The target was a LuxR-family two-component transcriptional regulator from Euzebya, possibly a single domain of it. Its site combined a helical face, where hydrophobic L18, L20, L21 and M24 lay among D17, Q25 and R28, with an acidic cluster (D13, D14, E15, D59) and loops bearing L61, A88, K108 and G110, all numbered along the sequence below.

Target sequence: MISHPSLRVVIADDEPDLRLLLRMQLDRHQDFEVVGEAADGSQAVEQVKRTDAEVVVMDLLMPGTSGFEAIAMLAEQAPTVGIVAYTAVAGDFVRTEMKRIGVELVLKSGDIGPLADALRRAAPASVDS

Starting 63-residue minibinder: SIEQEIQNLKKFATLKTARQILKDLEEEGGPEENIEAVRSIIRRVLAPAGDPIFRKLLIKYGN

Modelled complex:
């Protein structure tokens, strides 16, 4: 309820155009601050650790180190970061797996609302700056 | 190939995202530099016009 500092977001997606579009959308919301970008899963983990990001938008389908691999690495290396899987397509297996590990999945649709809501839900609770 | 299909699906998702953002920006009247940036993305994604495989994917997944 009380206005809080912006949520610190890392965007992980191998497509630079998609990252630019997301940055444009998130910059229009005062409650988000994009603090880093990554083009693969290893970079995503590195950026989360370097920036102390509170949440990460994680594309699952990245060449090299995938978003799936990055989620596993973050569970070990930055367990407090909130993760939202943000994917072009998801079948039943992917949806079931994300639910099992507690990662909310949002489809890429161009509507920032569902992604923004998921990021707010994923944010660490009771963050004292 | 499976890799190519994944890349086409990702490009398609980027196109859907860009089209929605462009619609929103045009309704709001700017900023113009953002409108042009998004238009450039759309042109770049559609540059392989005439590729029958890409057009088929647009028809299949373009709803």

All structures and binding outcomes described here were predicted computationally, and none was measured. Each trial made replacements in the incumbent, the best design up to that point. Replacements always refer to the binder.

## Trial 1: T17E

The predicted effect of T17E on binding was strongly unfavorable. In helix 1, binder T17 had rested against target L18, L21 and G110, whereas the variant could not be placed reliably. Burying a carboxylate beside two leucines was probably costly.

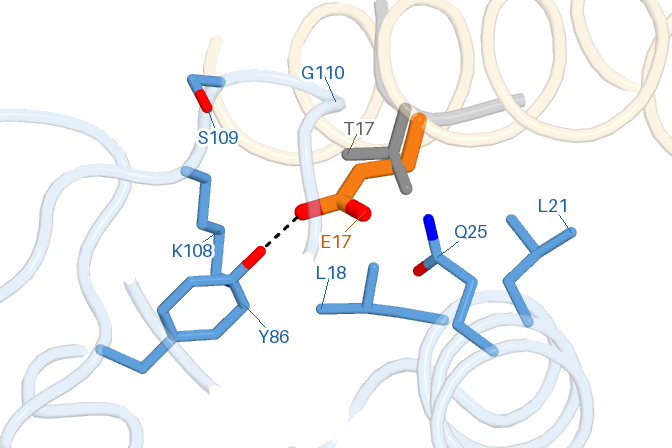
T17E near target L18, L21 and G110, with the old side chain gray, the new one orange and target residues blue. Here and below, any dashes link polar atoms that lie close in one sampled model; the text follows the consensus of the predictions, so the two can differ.

## Trial 2: I6M/A13Q

With I6M/A13Q, modeled binding dropped sharply. In helix 1, position 6 still touched target L61, but Q13 kept only target K108, losing alanine's contact with A88. Binder L9 gained target A88, while binder T14 lost its hydrogen bond to target E15. Crowding by glutamine was plausible, although neither replacement was tested alone.

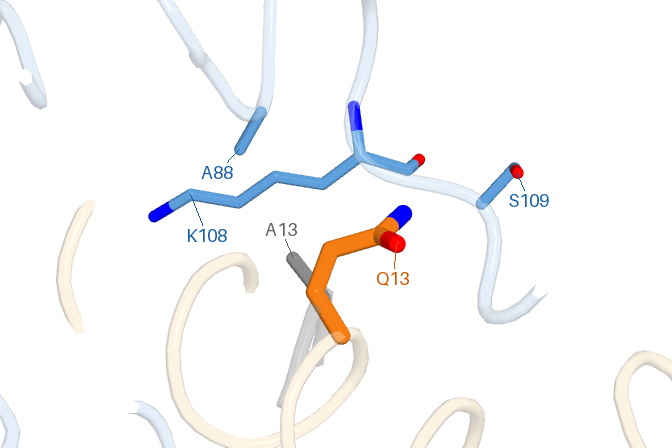
A13Q beside target A88, K108 and S109.

## Trial 3: K10N/A18V

The model suggested that K10N/A18V greatly loosened binding relative to the incumbent. In helix 1, K10 had formed salt bridges with target D14 and D59 and a hydrogen bond to the L61 backbone, while binder A18 touched target L21. No dependable complex emerged. Short, neutral asparagine could not supply those salt bridges, though valine may also have contributed.

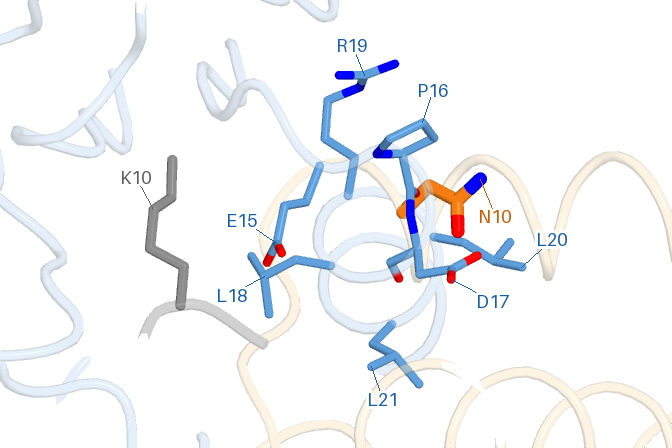
K10N overlaid on the earlier design's pose, with target residues E15 through L21.

## Trial 4: K10R

K10R had essentially no predicted effect on binding. Arginine kept the salt bridges to target D14 and D59 and added D13, but approached the positive charge of target K108. Binder positions 6 and 10 both lost contact with target L61. These changes may have offset one another, and lysine was retained.

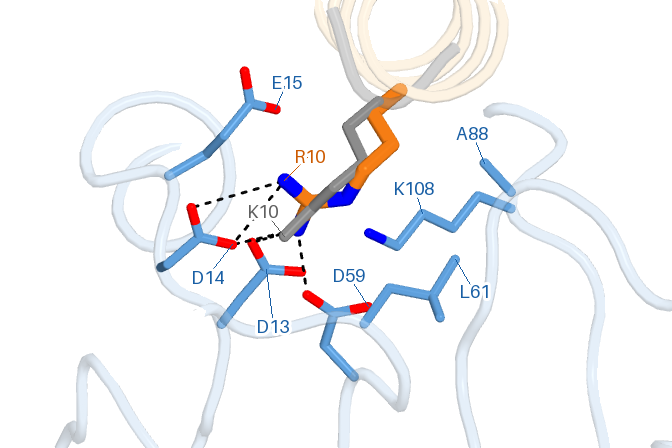
K10R among target D13, D14, D59, L61 and K108.

## Trial 5: L9I/L25F

When L9I/L25F was tried, computed binding held steady. In helix 1, either residue at position 9 only grazed target A88 and V89, while F25 lay more fully against target R28 than leucine had. Binder K11 gained contact with target E15, and binder T17 lost target G110. Neither replacement was kept.

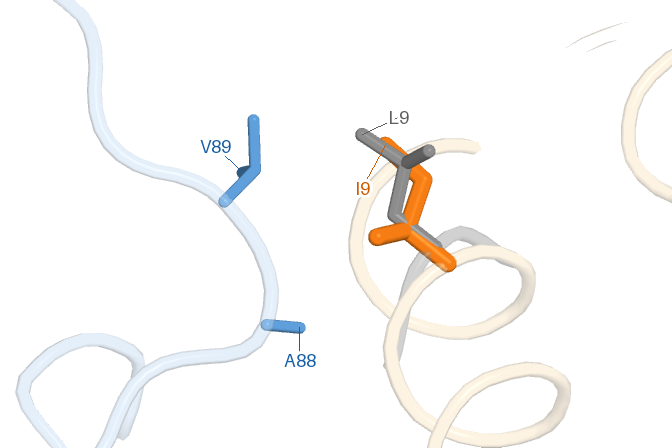
L9I near target A88 and V89.

## Trial 6: A13M

The modeled complex indicated that A13M weakened binding. As with glutamine, position 13 kept target K108 but ceded target A88 to binder L9, and the hydrogen bond from binder T14 to target E15 disappeared. The same pattern with polar and nonpolar side chains suggested that space beside these loops was limiting.

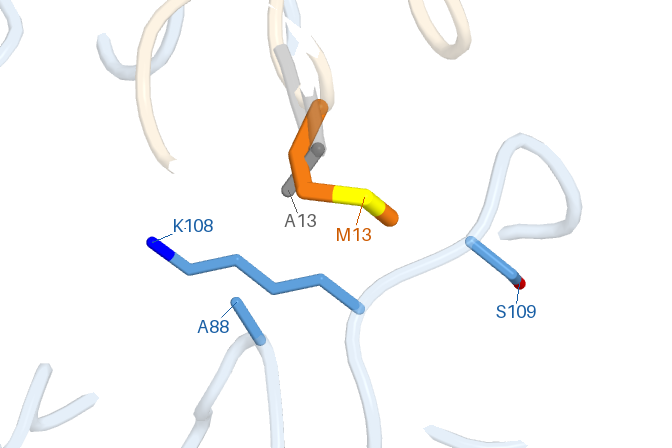
A13M beside target A88, K108 and S109.

## Trial 7: N34V

N34V was predicted to be highly unfavorable for binding. In helix 2, N34 had leaned on target M24, which valine scarcely reached, and binder T17 lost target G110. These modest changes did not readily explain so large a penalty.

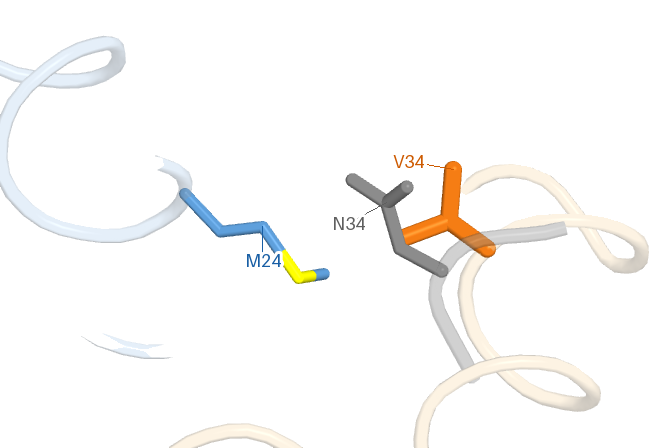
N34V next to target M24.

## Trial 8: V45I

With V45I, modeled binding rose, and the variant became the incumbent. Neither residue at this helix 2 position touched the target consistently, and binder T17 lost target L18, so the contacts did not explain the gain. The extra methyl group may have improved packing within the binder.

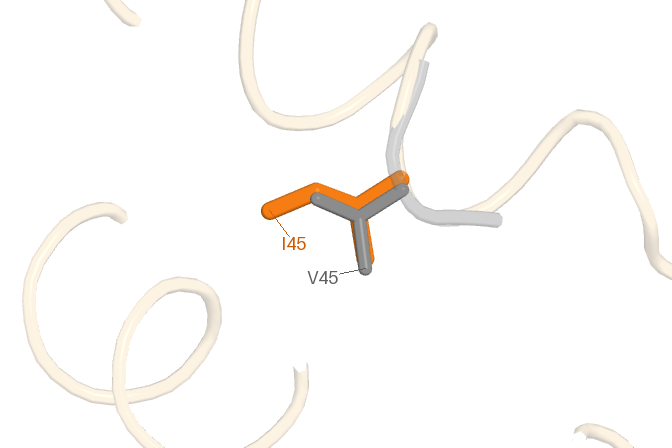
V45I, with no target residue close enough to draw.

## Trial 9: L25A/I41Q

The model suggested that L25A/I41Q loosened binding severely. Binder L25 had only brushed target R28, whereas I41, in helix 2, had packed against target D17 and L21. The variant had no reliable pose. A polar amide probably suited that leucine poorly, but the two replacements were not separated.

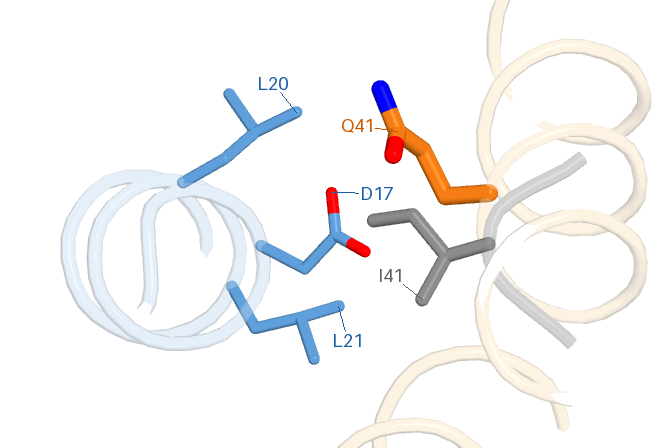
I41Q overlaid on the earlier design's pose, near target D17, L20 and L21.

## Trial 10: A37M

The computed effect of A37M on binding was unfavorable. In helix 2, alanine had hardly reached target M24, whereas methionine engaged both L20 and M24. Binder K11 gained a salt bridge to target E15, and binder T14 met target D17. The added contacts left the decline unexplained.

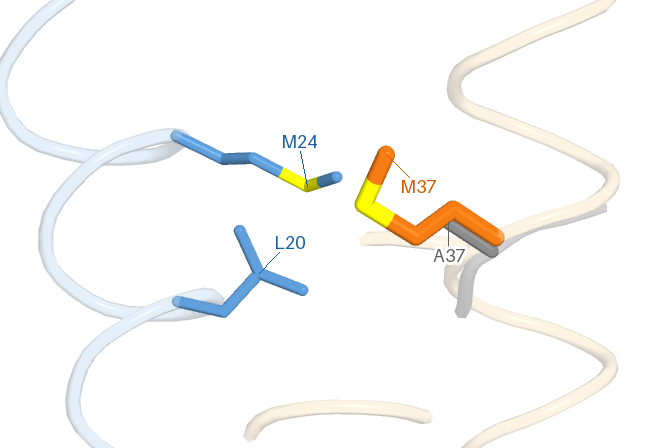
A37M beside target L20 and M24.

## Trial 11: I21L/D24W

When I21L/D24W was tried, predicted binding stayed level. In helix 1, the new leucine kept target L21 and Q25 and added M24, while tryptophan lay against target R28, which aspartate had only skimmed. Better packing may have been offset by removing a negative charge near that arginine. The incumbent stood.

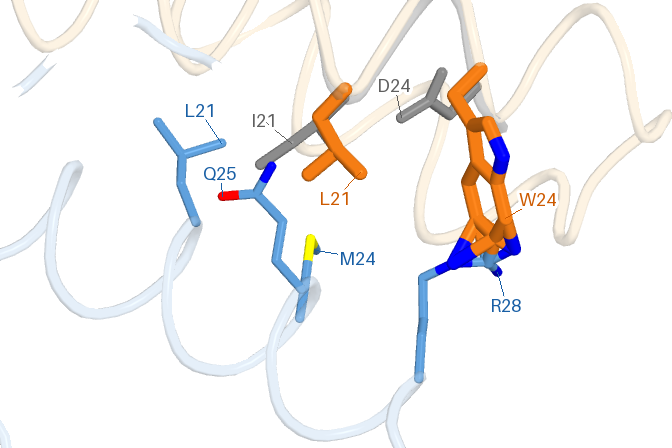
I21L/D24W with target L21, M24, Q25 and R28.

## Trial 12: I21V

The modeled complex suggested that I21V tightened binding, and it joined V45I in the incumbent. Valine preserved contacts with target L21 and Q25 and added M24, while binder T17 regained target L18. Both gains had also appeared in trial 11 without benefit, so valine's smaller size may have been what improved the fit.

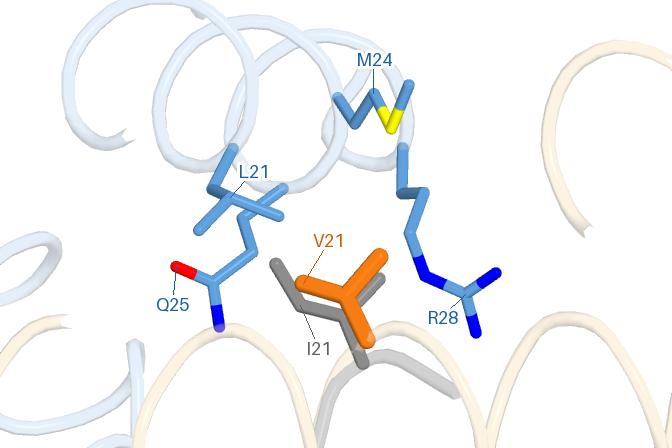
I21V facing target L21, M24, Q25 and R28.

## Trial 13: K10Y/A18Q

The predicted effect of K10Y/A18Q on binding was strongly unfavorable, and the variant could not be positioned with confidence. Tyrosine removed the charge paired with target D14 and D59, while glutamine added polar bulk where alanine had met target L21. As in trial 3, either replacement could have been responsible.

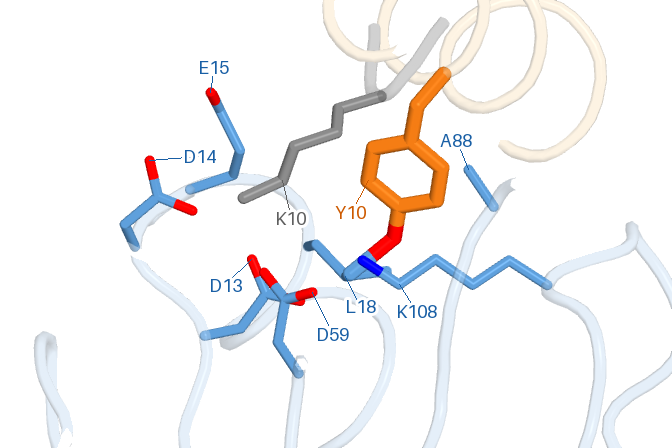
K10Y among target D13, D14, E15, D59 and K108.

## Trial 14: F12I/I53D

With F12I/I53D, modeled binding held steady, and the pair was not retained. Neither position 12 in helix 1 nor position 53 in helix 3 made lasting contact with the target before or after, which may explain why even a new charge was tolerated.

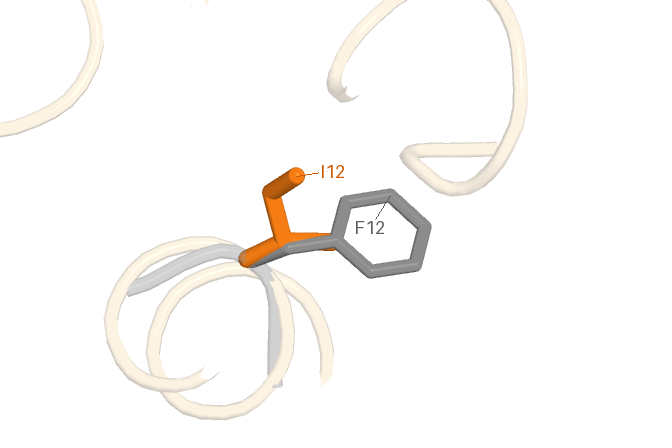
F12I, with no target residue near enough to show.

## Trial 15: P48M/I53D

The model indicated that P48M/I53D left binding about the same, so the incumbent remained. Position 48 in helix 2, like position 53, lacked persistent target contacts with either side chain. Binder K11 gained a salt bridge to target E15, without evident benefit.

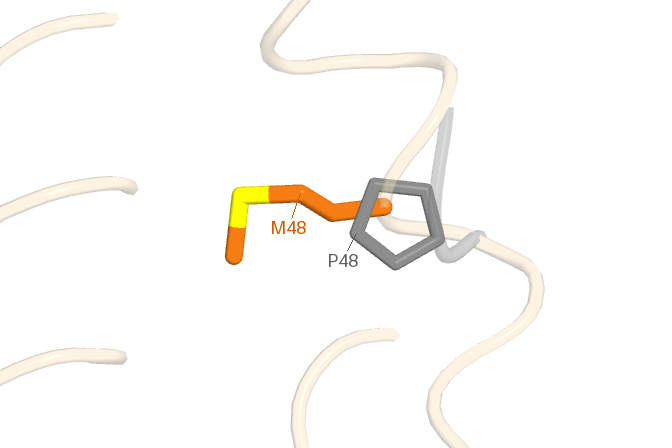
P48M, with no target residue within drawing range.

## Trial 16: F12I/P48M

The predicted effect of F12I/P48M on binding was favorable, and both replacements were carried forward. Neither position engaged the target steadily. Binder K11 again paired with target E15, but that bridge had brought no net gain in trial 15. An indirect effect on the binder's helices was possible. Each replacement had been neutral alongside I53D, and neither could be credited alone.

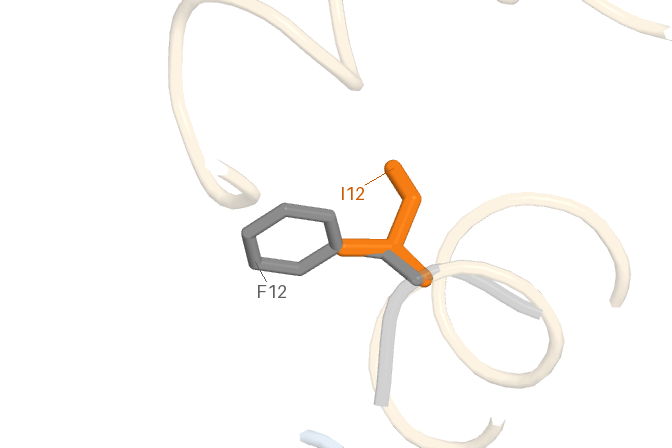
F12I, with no target residue close enough to appear.

## Trial 17: V21W

When V21W was tried, computed binding fell. Tryptophan kept target M24 and Q25 and reached R28, but lost target L21, while binder D24 lost its contact with target R28. The indole was probably too bulky for a position where smaller aliphatic residues had all reached that leucine.

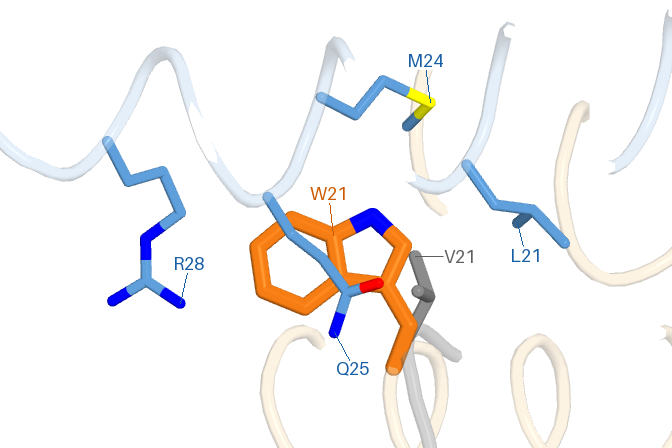
V21W near target L21, M24, Q25 and R28.

## Overall best design

The best variant in the series came from trial 16 and carried F12I/I21V/V45I/P48M. It was predicted to bind far better than the starting design, through a confidently modeled interface.

Final sequence: SIEQEIQNLKKIATLKTARQVLKDLEEEGGPEENIEAVRSIIRRILAMAGDPIFRKLLIKYGN

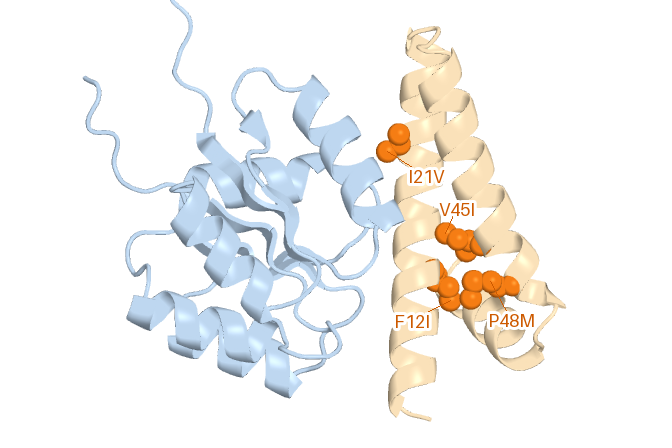
The final complex, with the target pale blue, the binder pale orange and side chains differing from the start as orange spheres.

The predictions favored a positive residue, lysine or arginine, at binder position 10, facing target D14 and D59. Further along helix 1, they favored compact, uncharged side chains: alanine at 13 against target A88 and K108, and T17, A18 and V21 around target L21. From helix 2, binder N34, V38 and I41 covered target L21 and M24, while binder K11, E28 and R44 formed salt bridges with target E15, R28 and D17, respectively. Away from the interface, binder I45 and the I12/M48 pair were preferred.

The predictions disfavored bulk at binder positions 13, 21 and 37, glutamate at 17 and valine at 34. On the evidence of paired replacements only, they also argued against removing the charge at 10, enlarging 18 or making 41 polar. Close fit appeared to matter more at this site than additional contacts.